Substitutions in a minibinder against a GxxExxY protein

The binder covers a surface of the GxxExxY protein made up of one face of a helix, a strand near the C-terminus and neighbouring loops. This surface offers hydrophobic side chains, charged groups and exposed backbone. The binder has 67 residues in three helices and meets the target mainly through the second.

Target sequence: MATNNTNKKHTVSVKVIYPELSYQIVGILFNAHKELGMYAREKQYGDYIEKALKENGVICEREFDIGGSGNIVDFLIENKIVLELKTVKEMPQDNFRQIQNYLQQTKKRLGILVNFQESHLQPKRIIRIDNV

Starting binder: NTEEELEALLEEMEKAAKNSDNPTALGMLLAMAQDFRQENDLSPEQQERLQKEMRKVRRKYFKLMDQ

Predicted starting complex, target first:
């Protein structure tokens, strides 16, 4: 049924936020998982990711304190993407709310939440809700 | 219309999971699906349909990245 070619951009340009940077970050996350496995400590994944970002010329702040509030995000990358790392057997439902709160406080559009204690890595993208 | 857009996305994801060897294209489809899910109020059934196709695309993406 795909006979309508009126919108050549509907699959590429539609609502992907920071496609190049987020794709680069996800690649680094997969490499961290492949290199370290699923049972490393969170700090080990963080150390790997920070080194890989630096080696690729990507600016990041690690353990970023939001305005001195005591709310700490694991990474703020290129002043654009909040990255939160987990090493847990099951992800609490509150993690998505936590990241949304971080995005609201930092005014960033995109968060990436990743749990490394999985056999198949599944990074989650979280978009700031613009209702405040 | 959201259901029409969802069906178009699911069809593209199914084609890519079967036929694509391009990890950039697969990664972009996964990002698009995740952003679509958040930009639209999907019913539980729609969420499950999207999640199922995302799993297929992610499995192929993982295989290609693991090579």
């Amino acid at each position: 049924m795909a006979t309508n070619n009126t919108n050549k951009k509907h699959t590429v340009s539609v609502k992907v936020i920071y496609p190049e940077l987020s794709y680069q970050i996800v690649g680094i996350l997969f490499n961290a998982h492949k290199e370290l496995g699923m049972y490393a400590r969170e700090k080990q994944y963080g150390d790997y990711i920070e080194k890989a970002l630096k080696e690729n010329g990507v600016i990041c702040e690690r353990e970023f304190d939001i305005g001195g509030s005591g709310n700490i995000v694991d990474f703020l990358i290129e002043n654009k993407i909040v990255l939160e790392l987990k090493t847990v057997k099951e992800m609490p439902q509150d993690n998505f709310r936590q990241i949304q709160n971080y995005l609201q406080q930092t005014k960033k559009r995109l968060g990436i939440l990743v749990n490394f204690q999985e056999s198949h890595l599944q990074p989650k993208r979280i978009i700031r809700i613009d209702n405040v | 219309n959201t259901e029409e857009e969802l069906e178009a996305l699911l069809e593209e994801m199914e084609k890519a999971a079967k036929n694509s060897d391009n990890p950039t294209a697969l990664g972009m489809l996964l990002a698009m699906a995740q952003d679509f899910r958040q930009e639209n109020d999907l019913s539980p059934e729609q969420q499950e349909r999207l999640q199922k196709e995302m799993r297929k695309v992610r499995r192929k993406y993982f295989k290609l990245m693991d090579q």

All structures and binding outcomes here come from computation, and none has been measured. Each trial alters the baseline, meaning the best design so far, and is compared with it.

1. Would the Q38W and F62Q variant be preferred over the starting design for engaging the target? No, it is predicted to bind far worse. In the baseline, Gln38 on helix 2 hydrogen-bonds to the backbone of target Arg125 and Ile127, while Phe62 on helix 3 rests against target Phe30 and His120. The variant cannot be placed reliably on the target. Losing either the hydrogen bonds or the aromatic packing could be responsible.

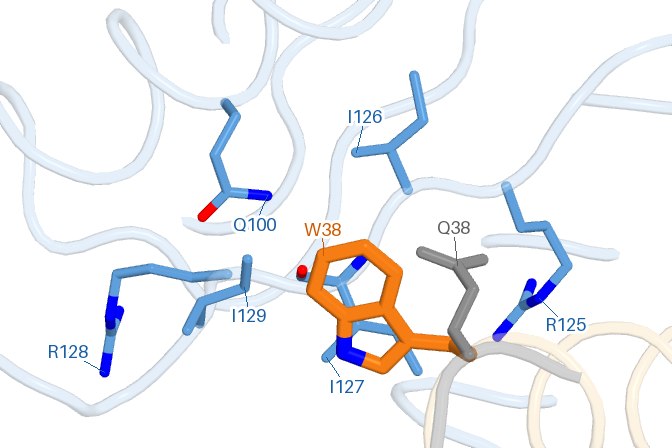
Q38W is overlaid on the baseline pose, with the old side chain gray, the new one orange and target residues, including Arg125, Ile126 and Ile127, blue. Throughout, dashed lines are the polar contacts of just the one model drawn; the discussion ignores those that don't recur across predictions.

2. Assuming the D35K variant were built, would it beat the baseline at binding the target? Probably not; it is predicted to fall short. Binder Asp35, on helix 2, forms a salt bridge with target Arg125 and a hydrogen bond to the backbone of target Ile17. With lysine, no dependable binding mode emerges, plausibly because a positive charge now faces the arginine and the hydrogen-bond acceptor is gone.

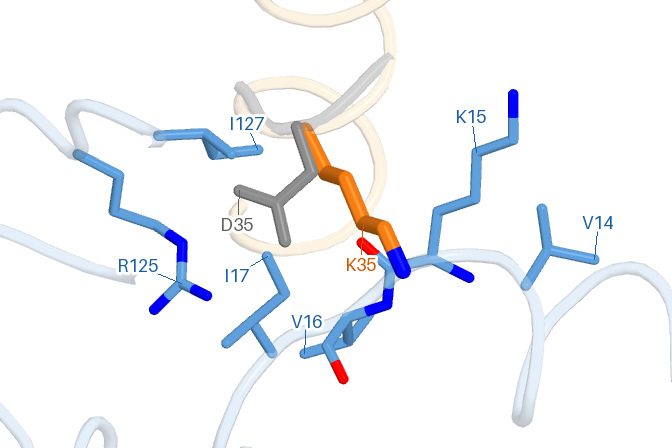
D35K is overlaid on the baseline pose near target Ile17, Arg125 and Ile127.

3. Could Y61M weaken the interaction with the target? Unlikely; it is predicted to strengthen it. Tyr61 on binder helix 3 leans on target Phe30, whereas methionine makes no lasting contact with the target, so the contacts do not explain the gain. Y61M joins the baseline.

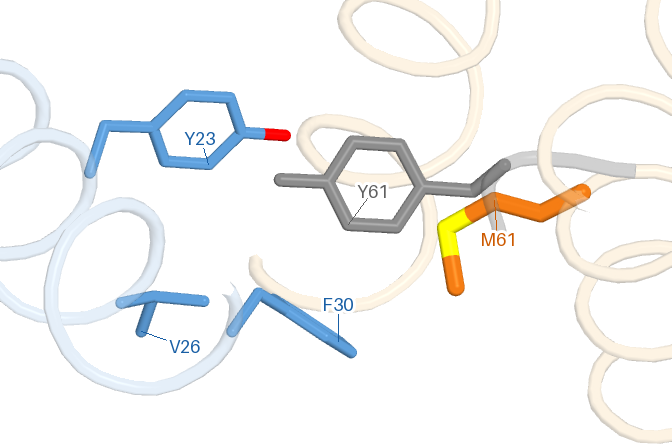
Y61M is shown with target Tyr23, Val26 and Phe30.

4. Do G27V and M32A improve complementarity at the interface? Yes, modelled binding improves. On binder helix 2, Gly27 has no steady partner, but valine reaches target Val26 and Phe30. Met32 lies against target Val14 and Val16, while alanine only grazes that loop, and binder Asp35 gains packing against target Ile17. Added hydrophobic contact or a closer fit may help, though neither substitution is tested alone. Both are carried forward.

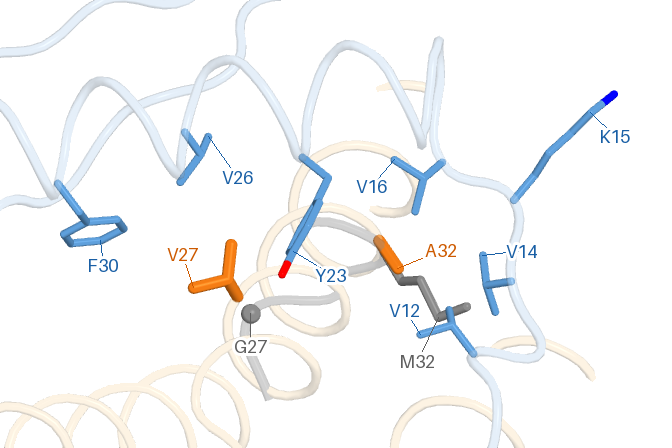
G27V and M32A are shown with target Val14, Val16, Val26 and Phe30.

5. Do A32L and D35Q bring about stronger binding than the baseline's? No, predicted binding weakens sharply. Leucine adds bulk where binder Ala32 skims the target loop from Val12 to Val16, and glutamine removes the charge that pairs binder Asp35 with target Arg125. The variant has no reliable pose. The lost charge is a reasonable suspect given D35K, but crowding may contribute.

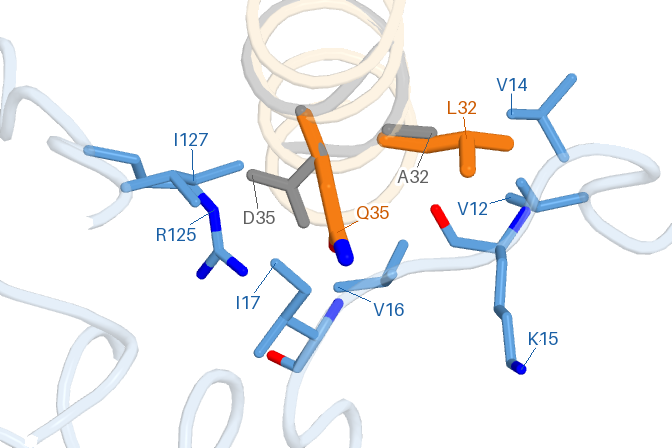
A32L and D35Q are overlaid on the baseline pose near target Val14, Val16, Ile17 and Arg125.

6. Would the A8L and Q34Y variant be preferred over the baseline? No, the baseline is expected to bind far better. Ala8 on binder helix 1 makes no regular target contact, while Gln34 on helix 2 lies against target Arg125 and hydrogen-bonds to its backbone. The variant's placement is uncertain. Q34Y seems the likelier cause, although this pair alone cannot establish that.

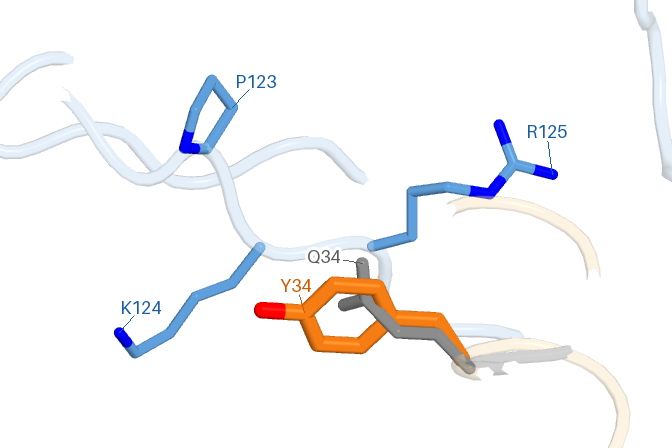
Q34Y is shown with target Pro123, Lys124 and Arg125.

7. Assuming Q34Y were built on its own, would it beat the baseline? Probably not; it falls far short in the prediction. Again no convincing complex forms, so this substitution is damaging without A8L. A rigid, bulky tyrosine probably cannot reproduce the hydrogen bond from binder Gln34 to the backbone of target Arg125.

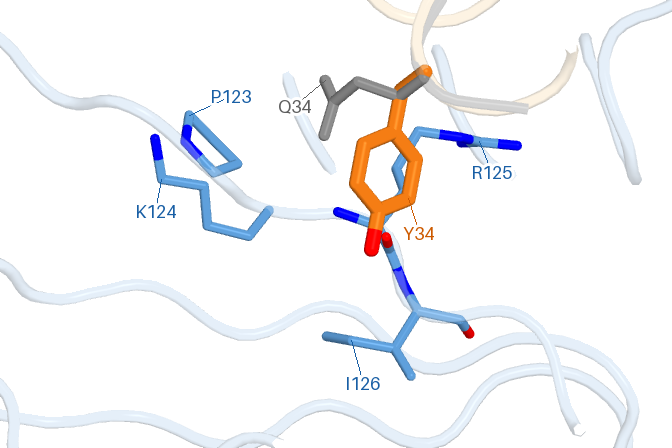
Q34Y is overlaid on the baseline pose beside target Pro123 through Ile126.

8. Could T24R and E39K weaken the interaction? Yes, they are predicted to weaken it greatly. At opposite ends of binder helix 2, Thr24 hydrogen-bonds to target Tyr23, and Glu39 forms a salt bridge with target Arg109 and touches Ile127. The variant's contacts cannot be assigned with confidence. Repulsion between the new lysine and Arg109 is plausible, but its effect cannot be separated from that of T24R.

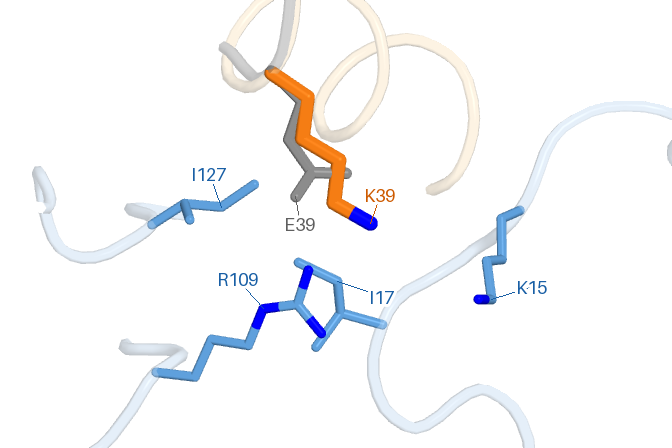
E39K is overlaid on the baseline pose near target Arg109 and Ile127.

9. Do L29I and D35Y improve the fit to the target? No, computed binding becomes much worse. Binder Leu29 on helix 2 only brushes target Val12, whereas Asp35 engages target Ile17, Arg125 and Ile127. The variant finds no clear orientation. Losing the small, charged aspartate may again be the problem, although isoleucine also suits a helix less well than leucine.

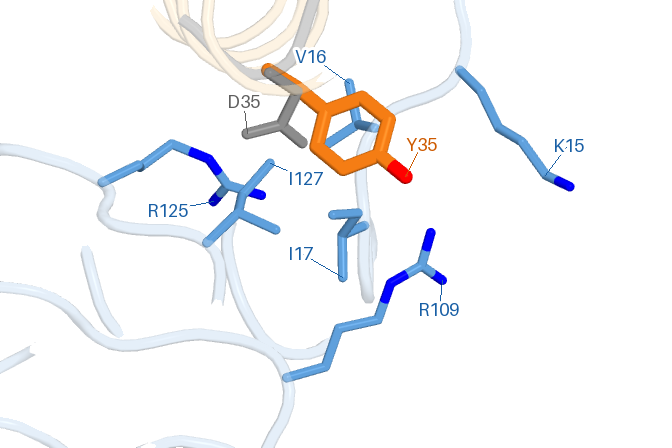
D35Y is overlaid on the baseline pose near target Ile17, Arg125 and Ile127.

10. Does A31Y bring about stronger binding? No, predicted binding is far weaker. Ala31 on binder helix 2 sits against target Arg125. Tyrosine keeps that contact, reaches target Val26 and hydrogen-bonds to the backbone of Pro123, while binder residues 22 to 24 gain contacts with the target helix. However, binder Gln38 loses its hydrogen bonds to the target strand, and Asp35 its packing against target Ile17. The large ring may shift helix 2, trading valuable contacts for poorer ones.

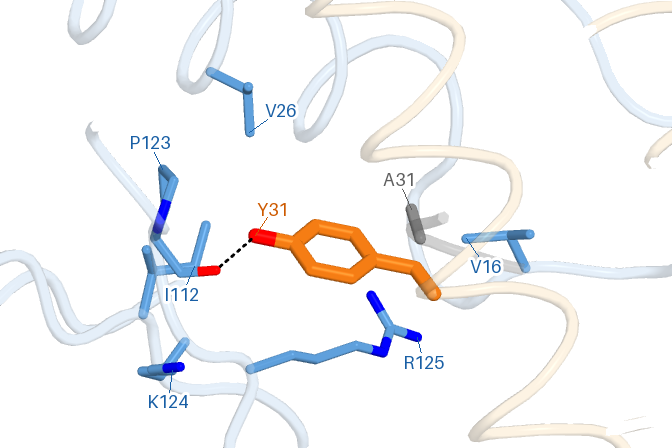
A31Y is shown with target Val26, Pro123 and Arg125.

11. Would the M28Y variant be preferred over the baseline? No; they are predicted to bind about equally. Met28 on binder helix 2 touches target Val16, Pro19 and Tyr23, and tyrosine retains only Val16. Binder Val27 and Asp35 also lose packing against target Val26 and Ile17, respectively. The contacts do not show why these losses cost so little.

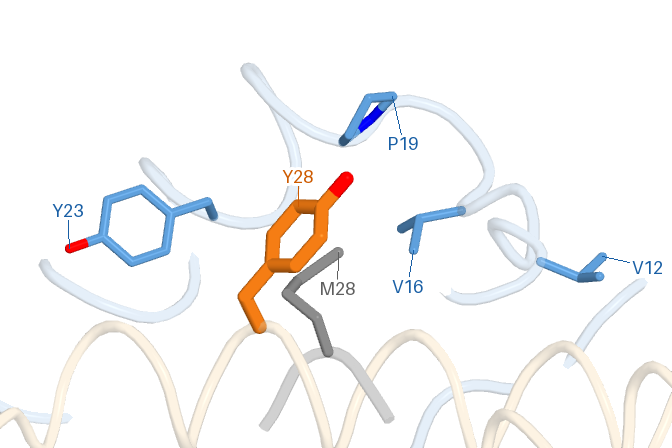
M28Y is shown with target Val16, Pro19 and Tyr23.

12. Assuming the D41P variant were built, would it beat the baseline? Probably not; they are expected to be about even. Position 41 lies in a binder loop, where neither residue steadily contacts the target. The loop can presumably accommodate proline's restricted backbone.

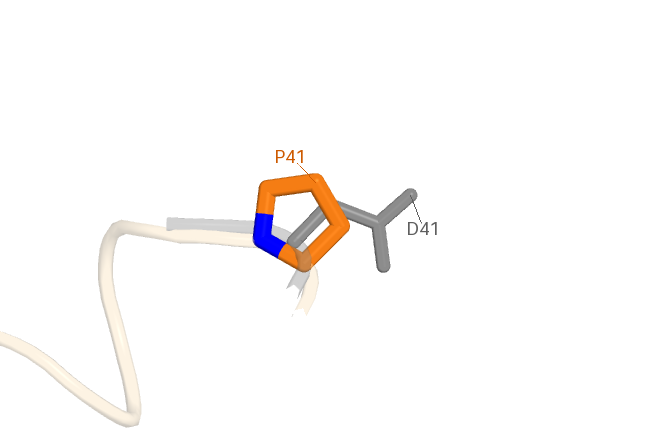
D41P is shown with no target residue close enough to draw.

13. Could A31L and F36Y weaken the interaction? Unlikely; modelled binding stays similar. On binder helix 2, Leu31 keeps alanine's contact with target Arg125 and adds Val16 and Ser22, while neither ring at position 36 has a steady partner here. Binder Met61 also reaches target Phe30. Position 31 seems to accept leucine more readily than tyrosine, but the extra contacts bring no net benefit.

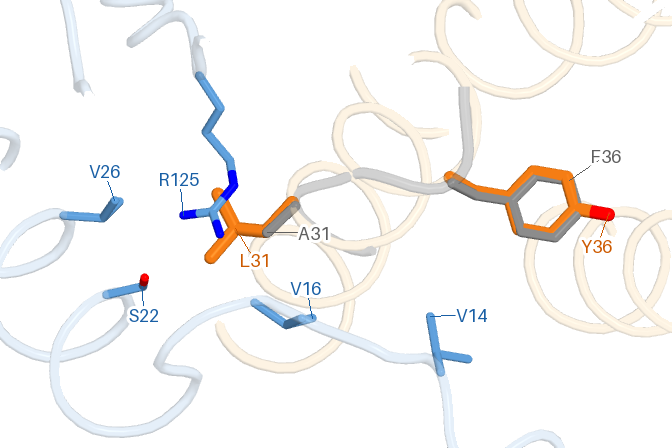
A31L and F36Y are shown with target Val14, Val16, Ser22 and Arg125.

14. Does D35P improve complementarity at the interface? No, predicted binding worsens greatly, and the binder has no well-defined position on the target. Proline cannot replace binder Asp35's salt bridge to target Arg125 and is unlikely to keep its hydrogen bond to Ile17. It may also distort helix 2.

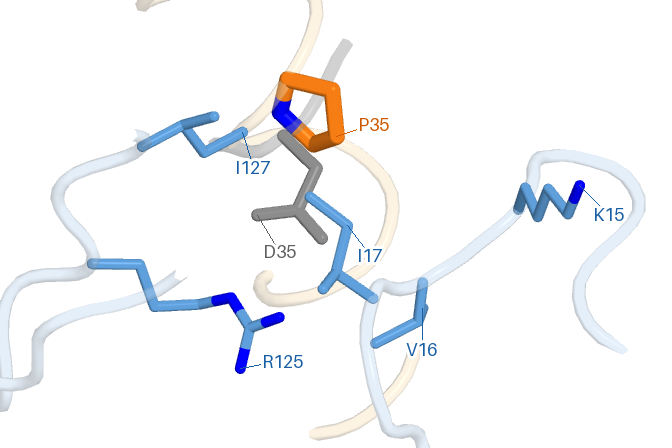
D35P is overlaid on the baseline pose near target Ile17, Arg125 and Ile127.

15. Does T24K bring about stronger binding than the baseline's? Yes, stronger binding is predicted. Lysine gives up binder Thr24's hydrogen bond to target Tyr23, but still lies against that ring and forms a salt bridge with target Glu20. Binder Val27 moves its contact from target Val26 to Tyr23. The new charge pair probably drives the gain; arginine might offer the same, but was tried only alongside E39K. T24K is carried forward.

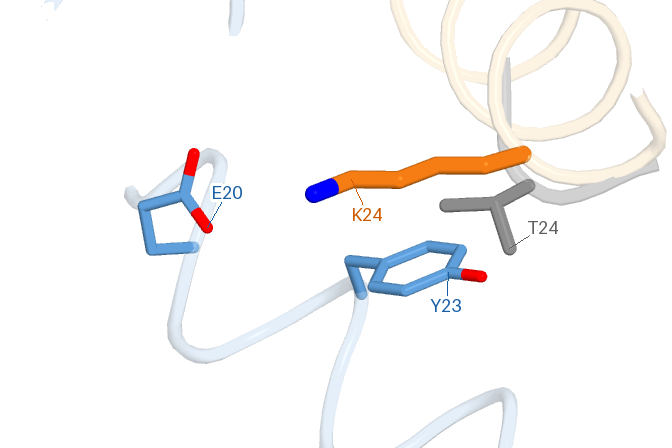
T24K is shown with target Glu20 and Tyr23.

16. Would the E14Q and F62W variant be preferred over the baseline? No; computed binding is about the same. Position 14 on binder helix 1 has no steady target contact either way. Trp62 keeps phenylalanine's contact with target His120, adds Gln122 and hydrogen-bonds to the backbone of Leu121, while binder Met61 meets target Phe30. The contacts leave the lack of improvement unexplained.

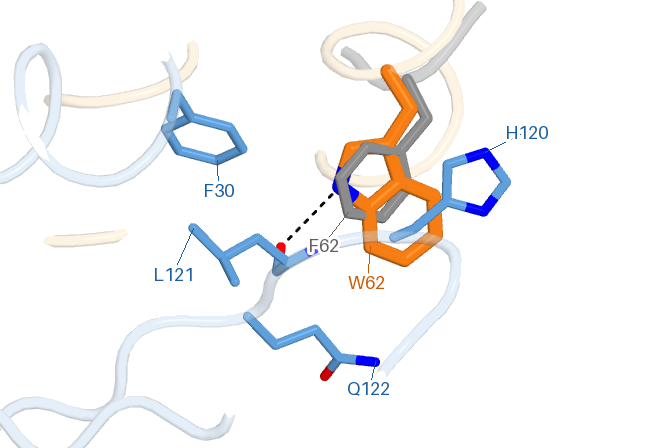
F62W is shown with target Phe30, His120, Leu121 and Gln122.

The best design carries T24K, G27V, M32A and Y61M. It is predicted to bind far better than the starting design, with a confidently modelled interface.

Final binder: NTEEELEALLEEMEKAAKNSDNPKALVMLLAAAQDFRQENDLSPEQQERLQKEMRKVRRKMFKLMDQ

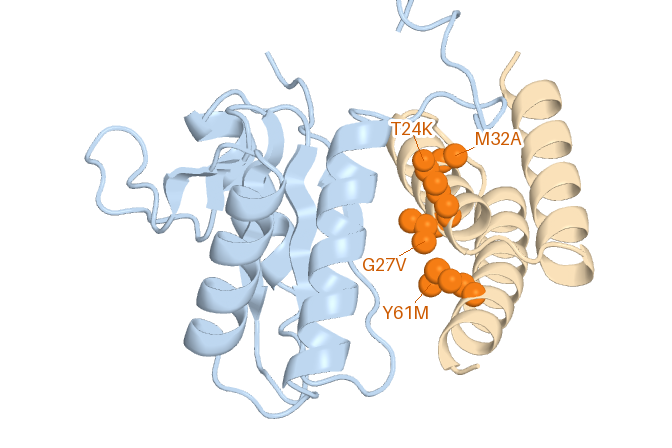
The final complex shows the target in pale blue, the binder in pale orange and side chains that differ from the start as orange spheres.

The predictions favor a binder whose second helix keeps its polar core: Gln34 and Gln38 hydrogen-bonding to the target strand's backbone, and Asp35 linking target Arg125 with the backbone of Ile17. The evidence is firmest for positions 34 and 35, each substituted alone. At the ends of this helix, the favored design pairs Lys24 with target Glu20 and Glu39 with target Arg109.

Between them, the predictions favor modest nonpolar side chains, with Val27 and Ala32 together and alanine sufficient at 31. On helix 3, they prefer methionine to tyrosine at 61 and accept phenylalanine or tryptophan at 62, against target His120. They argue against replacing Asp35, placing tyrosine at 31 or 34, or adding contacts at the expense of the hydrogen bonds to the target backbone.